# Redesigning a minibinder against a secreted bacterial protein

The target is a secreted bacterial protein, shown here possibly as a single domain: MNLSSRPSTRTFLSAAVIALLALQSAPTLNAQSEEAAIPDLSGLWDGGGRARPVNSADVPWTSENFPVLNERAIAYQQVFEEIIAPKYDCQPSSSPAVQYDPYHMQVTQWPDRVMFRYEKDDQLRTVWLDGRQPKAVDFSNQGFSVGYYEDGALHVTTTHFLFDITGFDDYNGIPSSSQKVVTERYWMEGEDLHVTLTVEDPMFLREPASYTTRWVPAREGYVLGAFDCDPESARASVRFFPSKYK

The starting minibinder is: RFRWFERQFRYFKRRFPEIFDLDDPDSPLYRFAVRYGRSPDPDLFDLDDEADVFFLNRFLTEEFFLELLERRR

Here is the predicted structure of the unmutated complex.
Amino acid sequence: MNLSSRPSTRTFLSAAVIALLALQSAPTLNAQSEEAAIPDLSGLWDGGGRARPVNSADVPWTSENFPVLNERAIAYQQVFEEIIAPKYDCQPSSSPAVQYDPYHMQVTQWPDRVMFRYEKDDQLRTVWLDGRQPKAVDFSNQGFSVGYYEDGALHVTTTHFLFDITGFDDYNGIPSSSQKVVTERYWMEGEDLHVTLTVEDPMFLREPASYTTRWVPAREGYVLGAFDCDPESARASVRFFPSKYK
Amino acid sequence: RFRWFERQFRYFKRRFPEIFDLDDPDSPLYRFAVRYGRSPDPDLFDLDDEADVFFLNRFLTEEFFLELLERRR
């Protein structure tokens, strides 16, 4: 059987293979019976006081949901000094701290990615939607994020973190390892952007730690400006007042 | 890309120099390097090199806390 011969049979054979692939790649026909809409998460979001009512259970880490540290994390916490936190070298916080900070966040959705631009430290985070997977070269303090849409929500998984003595929390000195996995689910409720975030790190946490919070639309006319961090100015705030900061 | 990792490593090395002393065959970092088939030669470690960063990242994650528990009197 010579497949290089073309008239109707080879075209049909090639078309049958392409049609089978097209039929399987057209499971969007099933998406018509299921919610096909991608949620509109794009916008400029405020995570500050307007989003976090007083006495709200949405405060990420309370005494009731504080992460359960193992002995490794406690050992690192005991040698943590606030001055070493990344903010005192103008380095962006890792996840989950960057998602937790009460600053503004801009979300922009593209067909192959979602871009998060954080007001704090001018951090830009890309969530890839095109099925790519991280490789060894992708280890970084920010990790590598991939995602997908399901049931009207964006699901994000971030891996490939480097060790970070403040990787979970730079106030309490809670570390994270290269085994940290951060999962996030974003969805709309009314005009608000909601997120549930879960952190797993078997090297430092005895169990997953989770919280849910929300982001509200930024005030009209708000513009995301440069953060303009200066390490010497930042360090001065903690070097001279140790009792206030530890 | 590795600026924050390098800052942490330098901080720990300054604070606990005996743990990171690659001229001492009994130091934890030296023994860790030998255990995982790496040369302990300090001139071969480059904090701009991904493989060296990943190796040191592994030491910070897997071994260093044991030394902290033993030395924190």

Every structure below, and every gain, loss or lack of change in binding, is a computational estimate rather than a measurement.

## 1. F12Y/K13A/R35F/F64Y

With F12Y/K13A/R35F/F64Y, predicted binding is much weaker than for the starting design, which is the running best. Originally, F12 in binder helix 1 lies against target F163 and I165, and F64 in helix 3 against target Y76. K13 and R35 make no lasting contact. Each tyrosine adds a hydroxyl that may be costly to bury, but the variant has no reliable bound structure, and no single change can be blamed.

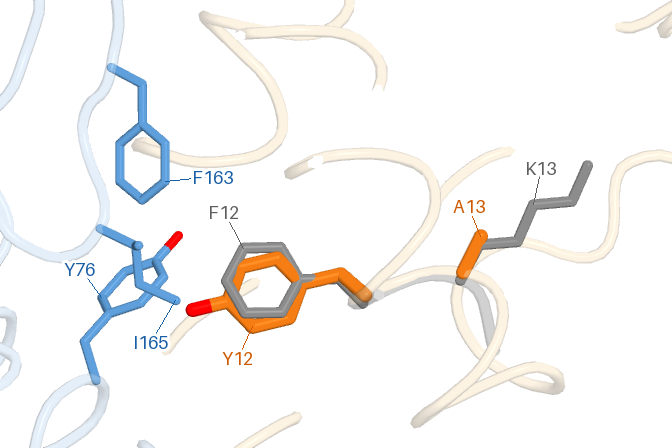
F12Y and K13A near target Y76, F163 and I165, with old side chains gray, new ones orange and target residues blue. Each close-up shows one of several predicted models, with close polar atoms joined by dashes; the discussion ignores those that don't recur across predictions.

## 2. N57L

N57L makes predicted binding much weaker than the running best. N57, in binder helix 3, touches target L162 and hydrogen-bonds to the backbone of target F163. Leucine is similar in size but cannot form that bond, and the variant cannot be placed on the target with confidence. Even among nonpolar side chains, an exposed backbone group probably needs a polar partner.

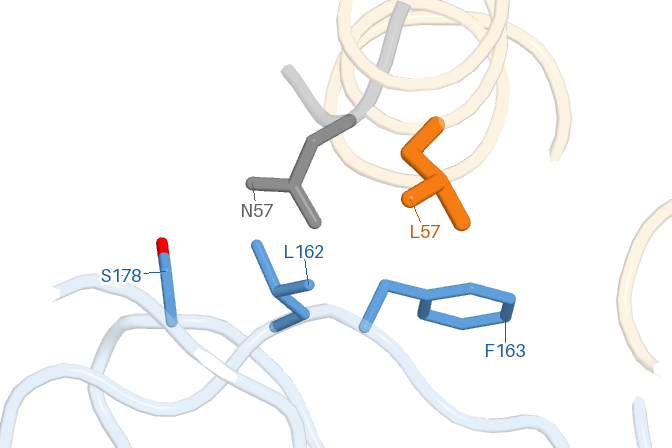
N57L beside target L162, F163 and S178.

## 3. E50F/V53A/E62Q/F65E

For E50F/V53A/E62Q/F65E, all in binder helix 3, predicted binding is much weaker. In the running best, V53 meets target L162, and F65 rests against target R72 and Y76. E50 only grazes target V137, while E62 has no stable partner. Shrinking V53 and putting a charge at 65 could both cost nonpolar contact, although the variant's placement is too uncertain to tell.

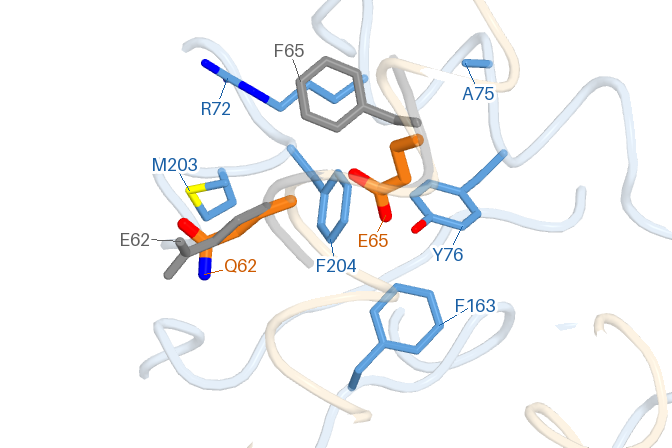
F65E and E62Q near target R72, Y76 and M203, with the variant overlaid on the earlier design's pose.

## 4. W4Y/F16N/L60Y/F65W

The combination W4Y/F16N/L60Y/F65W also gives much weaker predicted binding. Binder W4 normally covers target I84, A85, P86 and N141 and hydrogen-bonds to D164. The binder's loop residue F16 touches target V79, L60 touches target F163, and F65 meets target R72 and Y76. These changes alter size or polarity across much of the interface, and no dependable complex emerges to separate their effects. The starting design remains the running best.

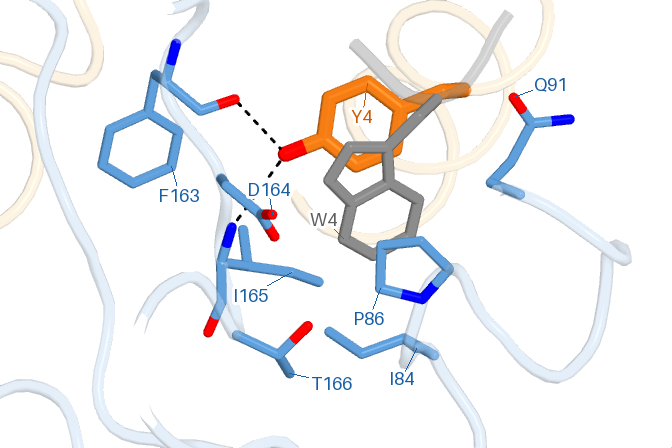
W4Y among target I84, P86, Q91 and D164.

## 5. R3Y

With R3Y alone, predicted binding is much weaker. R3, early in binder helix 1, forms a salt bridge with target D89, hydrogen-bonds to its backbone and touches target Q91. Tyrosine removes the charge and substitutes a rigid ring for a flexible chain. The ring may fit poorly here, but without a trustworthy bound structure the cause stays open.

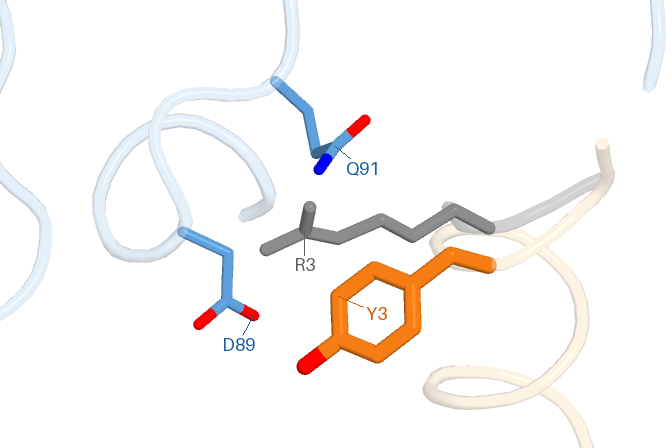
R3Y next to target D89 and Q91.

## 6. L68V

L68V yields weaker predicted binding than the running best. From binder helix 3, L68 reaches A75, Y76 and V79 on a target helix. Valine keeps A75 and V79 but loses Y76, and a new contact between binder Y11 and target E81 does not compensate. This patch seems to need leucine's extra reach, so L68 stays.

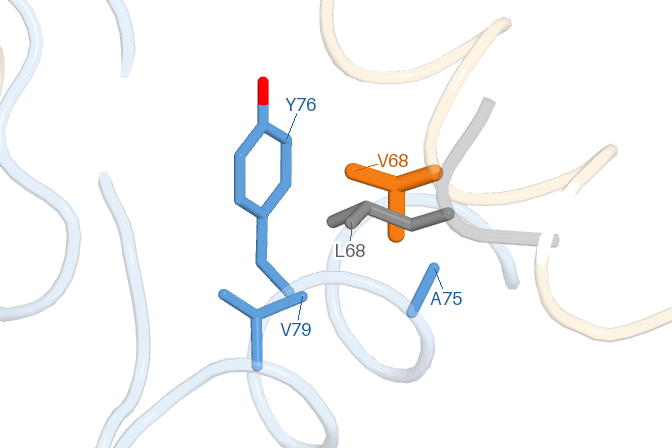
L68V facing target A75, Y76 and V79.

## 7. F65I

F65I makes predicted binding much stronger. Isoleucine lies against the same target residues as phenylalanine, R72 and Y76. Elsewhere, binder Y11 gains contact with target E81, and binder T61 with target F163. A compact nonpolar side chain may let helix 3 settle more snugly than a ring allows. This variant becomes the running best.

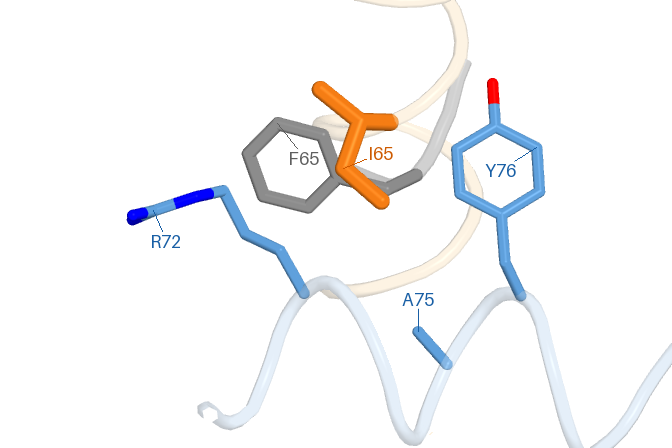
F65I beside target R72, A75 and Y76.

## 8. F12Q/L60Q/F64Y/R72F

Against the new running best, F12Q/L60Q/F64Y/R72F has much weaker predicted binding. Binder F12, L60 and F64 together cover target Y76, F163 and I165, while binder R72 touches target A75 and hydrogen-bonds to Q78. The changes make the nonpolar cluster more polar and remove the hydrogen-bond donor at its edge. Either could hurt, and the variant finds no convincing position on the target.

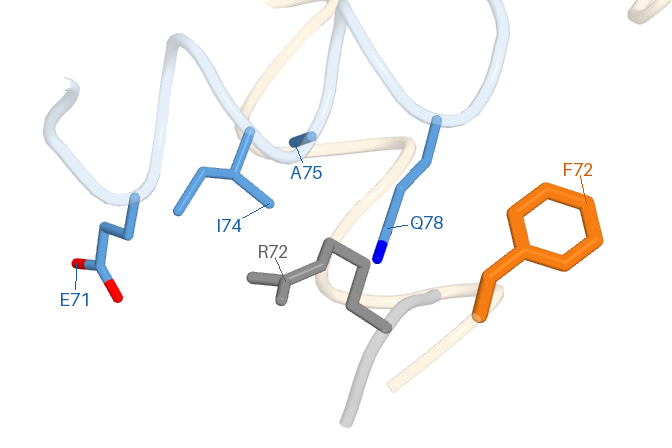
R72F near target E71, I74, A75 and Q78, with the variant overlaid on the earlier design's pose.

## 9. R3I

R3I leaves predicted binding about the same, and is not carried forward. The binder gives up its R3 salt bridge to target D89, and I3 touches target Q91 instead. Binder W4 also loses contact with target N141. The salt bridge therefore looks dispensable in this design. That suggests R3Y suffered from more than lost charge, perhaps from the ring's shape, though it was made before F65I.

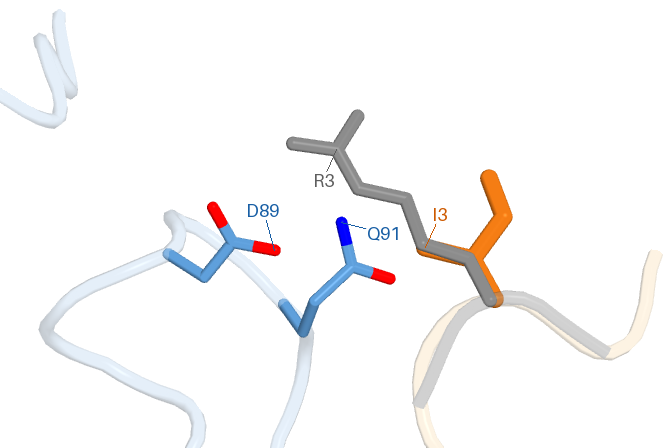
R3I next to target D89 and Q91.

## 10. F5S

Predicted binding is much weaker with F5S. In the running best, F5 of binder helix 1 only brushes target F163, and the serine only brushes target D89. The larger differences are nearby: binder W4 loses target I84, A85 and P86, while binder R3 picks up P86 and the backbone of Q91 and P92. F5 may help hold the start of the helix in position, a role its direct contacts would not reveal.

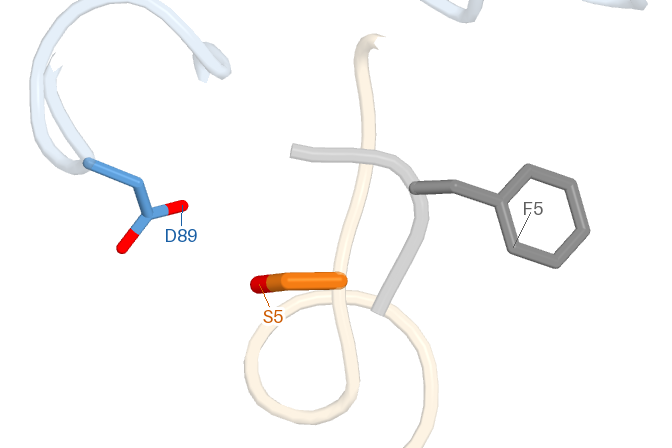
F5S near target D89, with the old binder overlaid on the new pose.

## 11. W4F

W4F gives stronger predicted binding. Binder W4 touches target I84, A85, P86, Q91 and N141 and hydrogen-bonds to D164. Phenylalanine keeps contact with only P86 and D164 and cannot form the hydrogen bond. Binder Q8 gains contact with target F163, while binder E50 loses target V137. The smaller ring may seat helix 1 more comfortably, although the contacts alone do not explain the gain. W4F joins F65I in the running best.

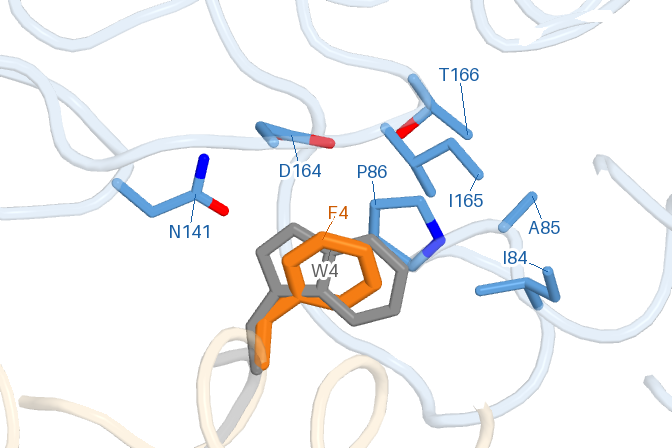
W4F among target I84, A85, P86, N141 and D164.

## 12. I65W

With I65W, predicted binding is weaker than the running best. Tryptophan still meets target R72 and Y76, but the binder's own R72 loses contact with target A75. The large ring may push the end of helix 3 outward. Isoleucine has now outperformed both phenylalanine and tryptophan as a single change, which points to limited room here, and it is kept.

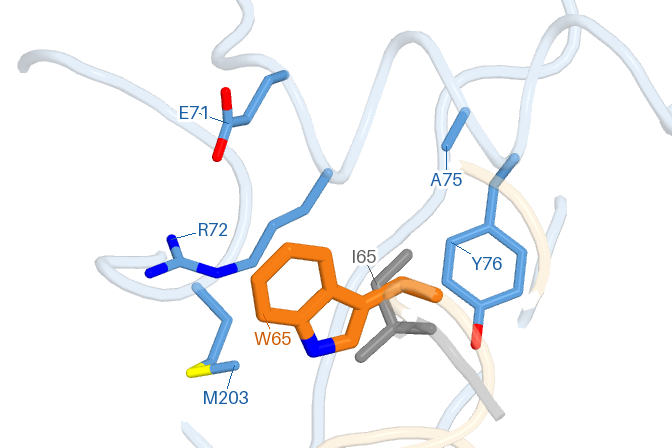
I65W beside target R72, A75, Y76 and M203.

## 13. I19L

Predicted binding is essentially unchanged by I19L. Neither side chain at this binder loop position holds a contact with the target, though binder R15 loses its contact with target Y245. Exchanging similar nonpolar residues away from the interface appears to matter little, and the running best keeps I19.

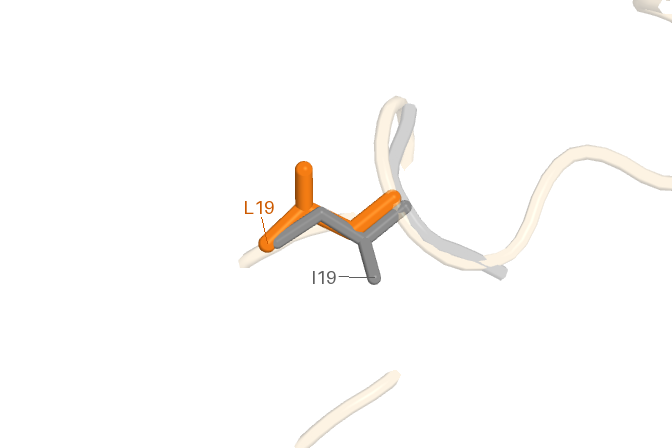
I19L, with no target residue close enough to be drawn.

## 14. R7K/D49N/L60F/T61E

R7K/D49N/L60F/T61E produces stronger predicted binding. Binder R7 hydrogen-bonds to the backbone of target I83 and I84 but sits near the like-charged target R235. K7 keeps those bonds, adds one to the A85 backbone and forms a salt bridge with D89, without the close approach to R235.

In helix 3, T61 touches target M203, whereas the longer E61 also reaches F163 and S177 and hydrogen-bonds to both the side chain and backbone of S178. Binder F60, like L60, touches target F163 and bonds through its backbone to Y76. Binder position 49 stays out of contact. Elsewhere, binder F12 trades target F163 for V79, and binder I65 gains target M203.

The new polar interactions are a plausible source of the gain, but no change is tested alone. All four enter the running best.

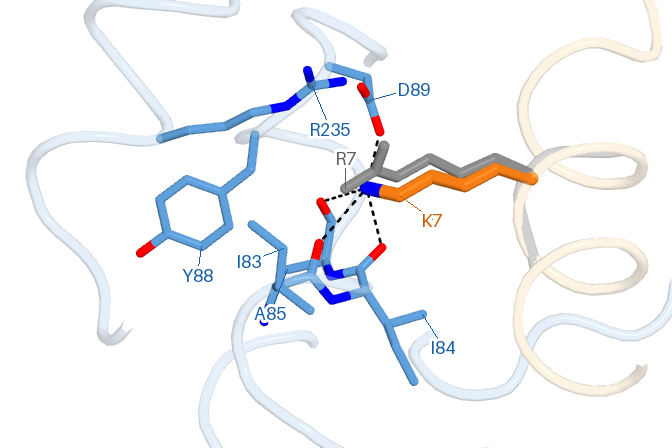
R7K near target I83, I84, A85, D89 and R235.

## 15. R1H/Y11H/E61A/L69W

For R1H/Y11H/E61A/L69W, predicted binding is much weaker than the running best. The binder adopts a different pose. Its Y11 hydrogen-bonds to target E81 and touches I84, but H11 sits by A85, P86, D89 and Q91. Binder A61 keeps only target M203, losing the bonds to S178. Binder L69 lies against target E71, R72 and A75, whereas W69 moves along to A75, Q78 and V79. Binder H1 lacks even the glancing contact of R1 with target V137. Lost polar anchors and added bulk could each contribute to the shift.

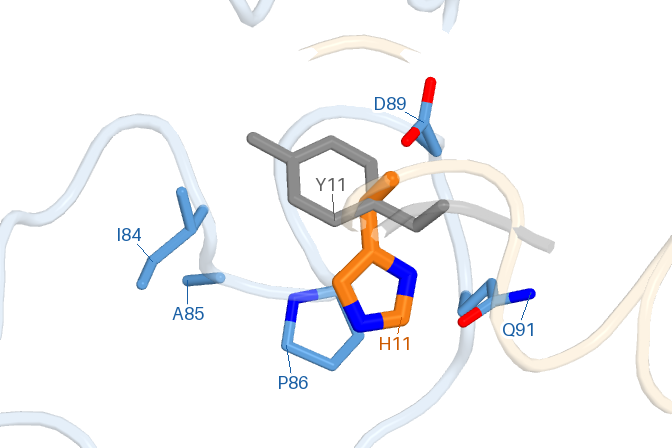
Y11H near target I84, A85, P86, D89 and Q91, with the old binder overlaid on the new pose.

## 16. R3Q/F5Y/F54E/F60L

R3Q/F5Y/F54E/F60L leads to much weaker predicted binding. Binder F54 covers target A136, F139 and L162, and E54 holds none of them. Binder Y5 keeps target L162, L60 keeps the partners of F60, and Q3 only skims target Q91. Binder F12 and R15 also lose interactions with target V79, and binder Q8 with target D164. Placing a charge against a nonpolar patch makes F54E the likeliest cause, though it is not isolated. The running best stands.

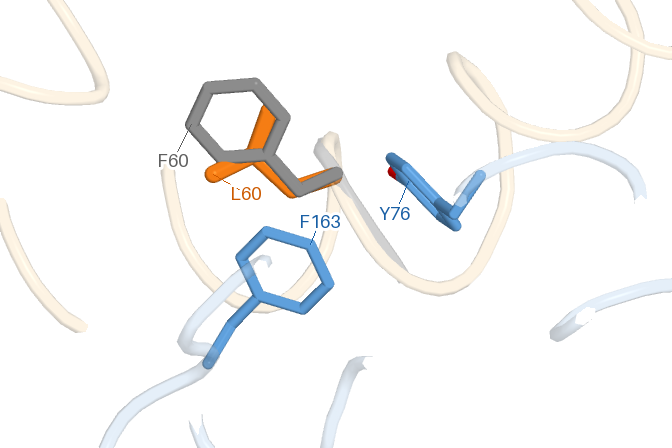
F60L beside target Y76 and F163.

## What this target favors

The best design overall carries W4F/R7K/D49N/L60F/T61E/F65I. Its predicted binding is much stronger than that of the start, and its interface is modelled with confidence.

Its sequence is: RFRFFEKQFRYFKRRFPEIFDLDDPDSPLYRFAVRYGRSPDPDLFDLDNEADVFFLNRFFEEEFILELLERRR

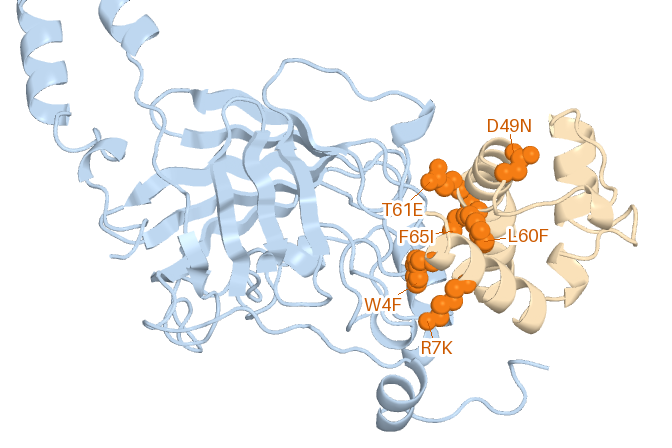
The final complex, with the target pale blue, the binder pale orange and side chains that differ from the start as orange spheres.

The predictions favor nonpolar coverage of two target regions. Binder F12, F16, F64, I65, L68 and L69 cover the helix bearing A75, Y76 and V79, while binder F2, F5, V53, F54 and F60 cover the loop residues L162 and F163. Size matters: phenylalanine is preferred over tryptophan at binder position 4, against target P86 and D164, isoleucine over either ring at 65, and leucine over valine at 68.

Polar side chains anchor these patches. Binder N57 and Q8 hydrogen-bond to the target backbone around F163, and binder Y11 and R72 to target E81 and Q78. Binder K7 serves the target's I83–A85 backbone and D89, and binder E61 serves target S178, though both are supported only as part of a group. Binder position 3 accepts arginine or isoleucine, and position 19 isoleucine or leucine.

The predictions argue against leucine at binder position 57, serine at 5 and tyrosine at 3. Less certainly, because the evidence comes from combined changes, they discourage polar or charged side chains at 12, 54, 60 and 65, where the binder meets the target's nonpolar surface.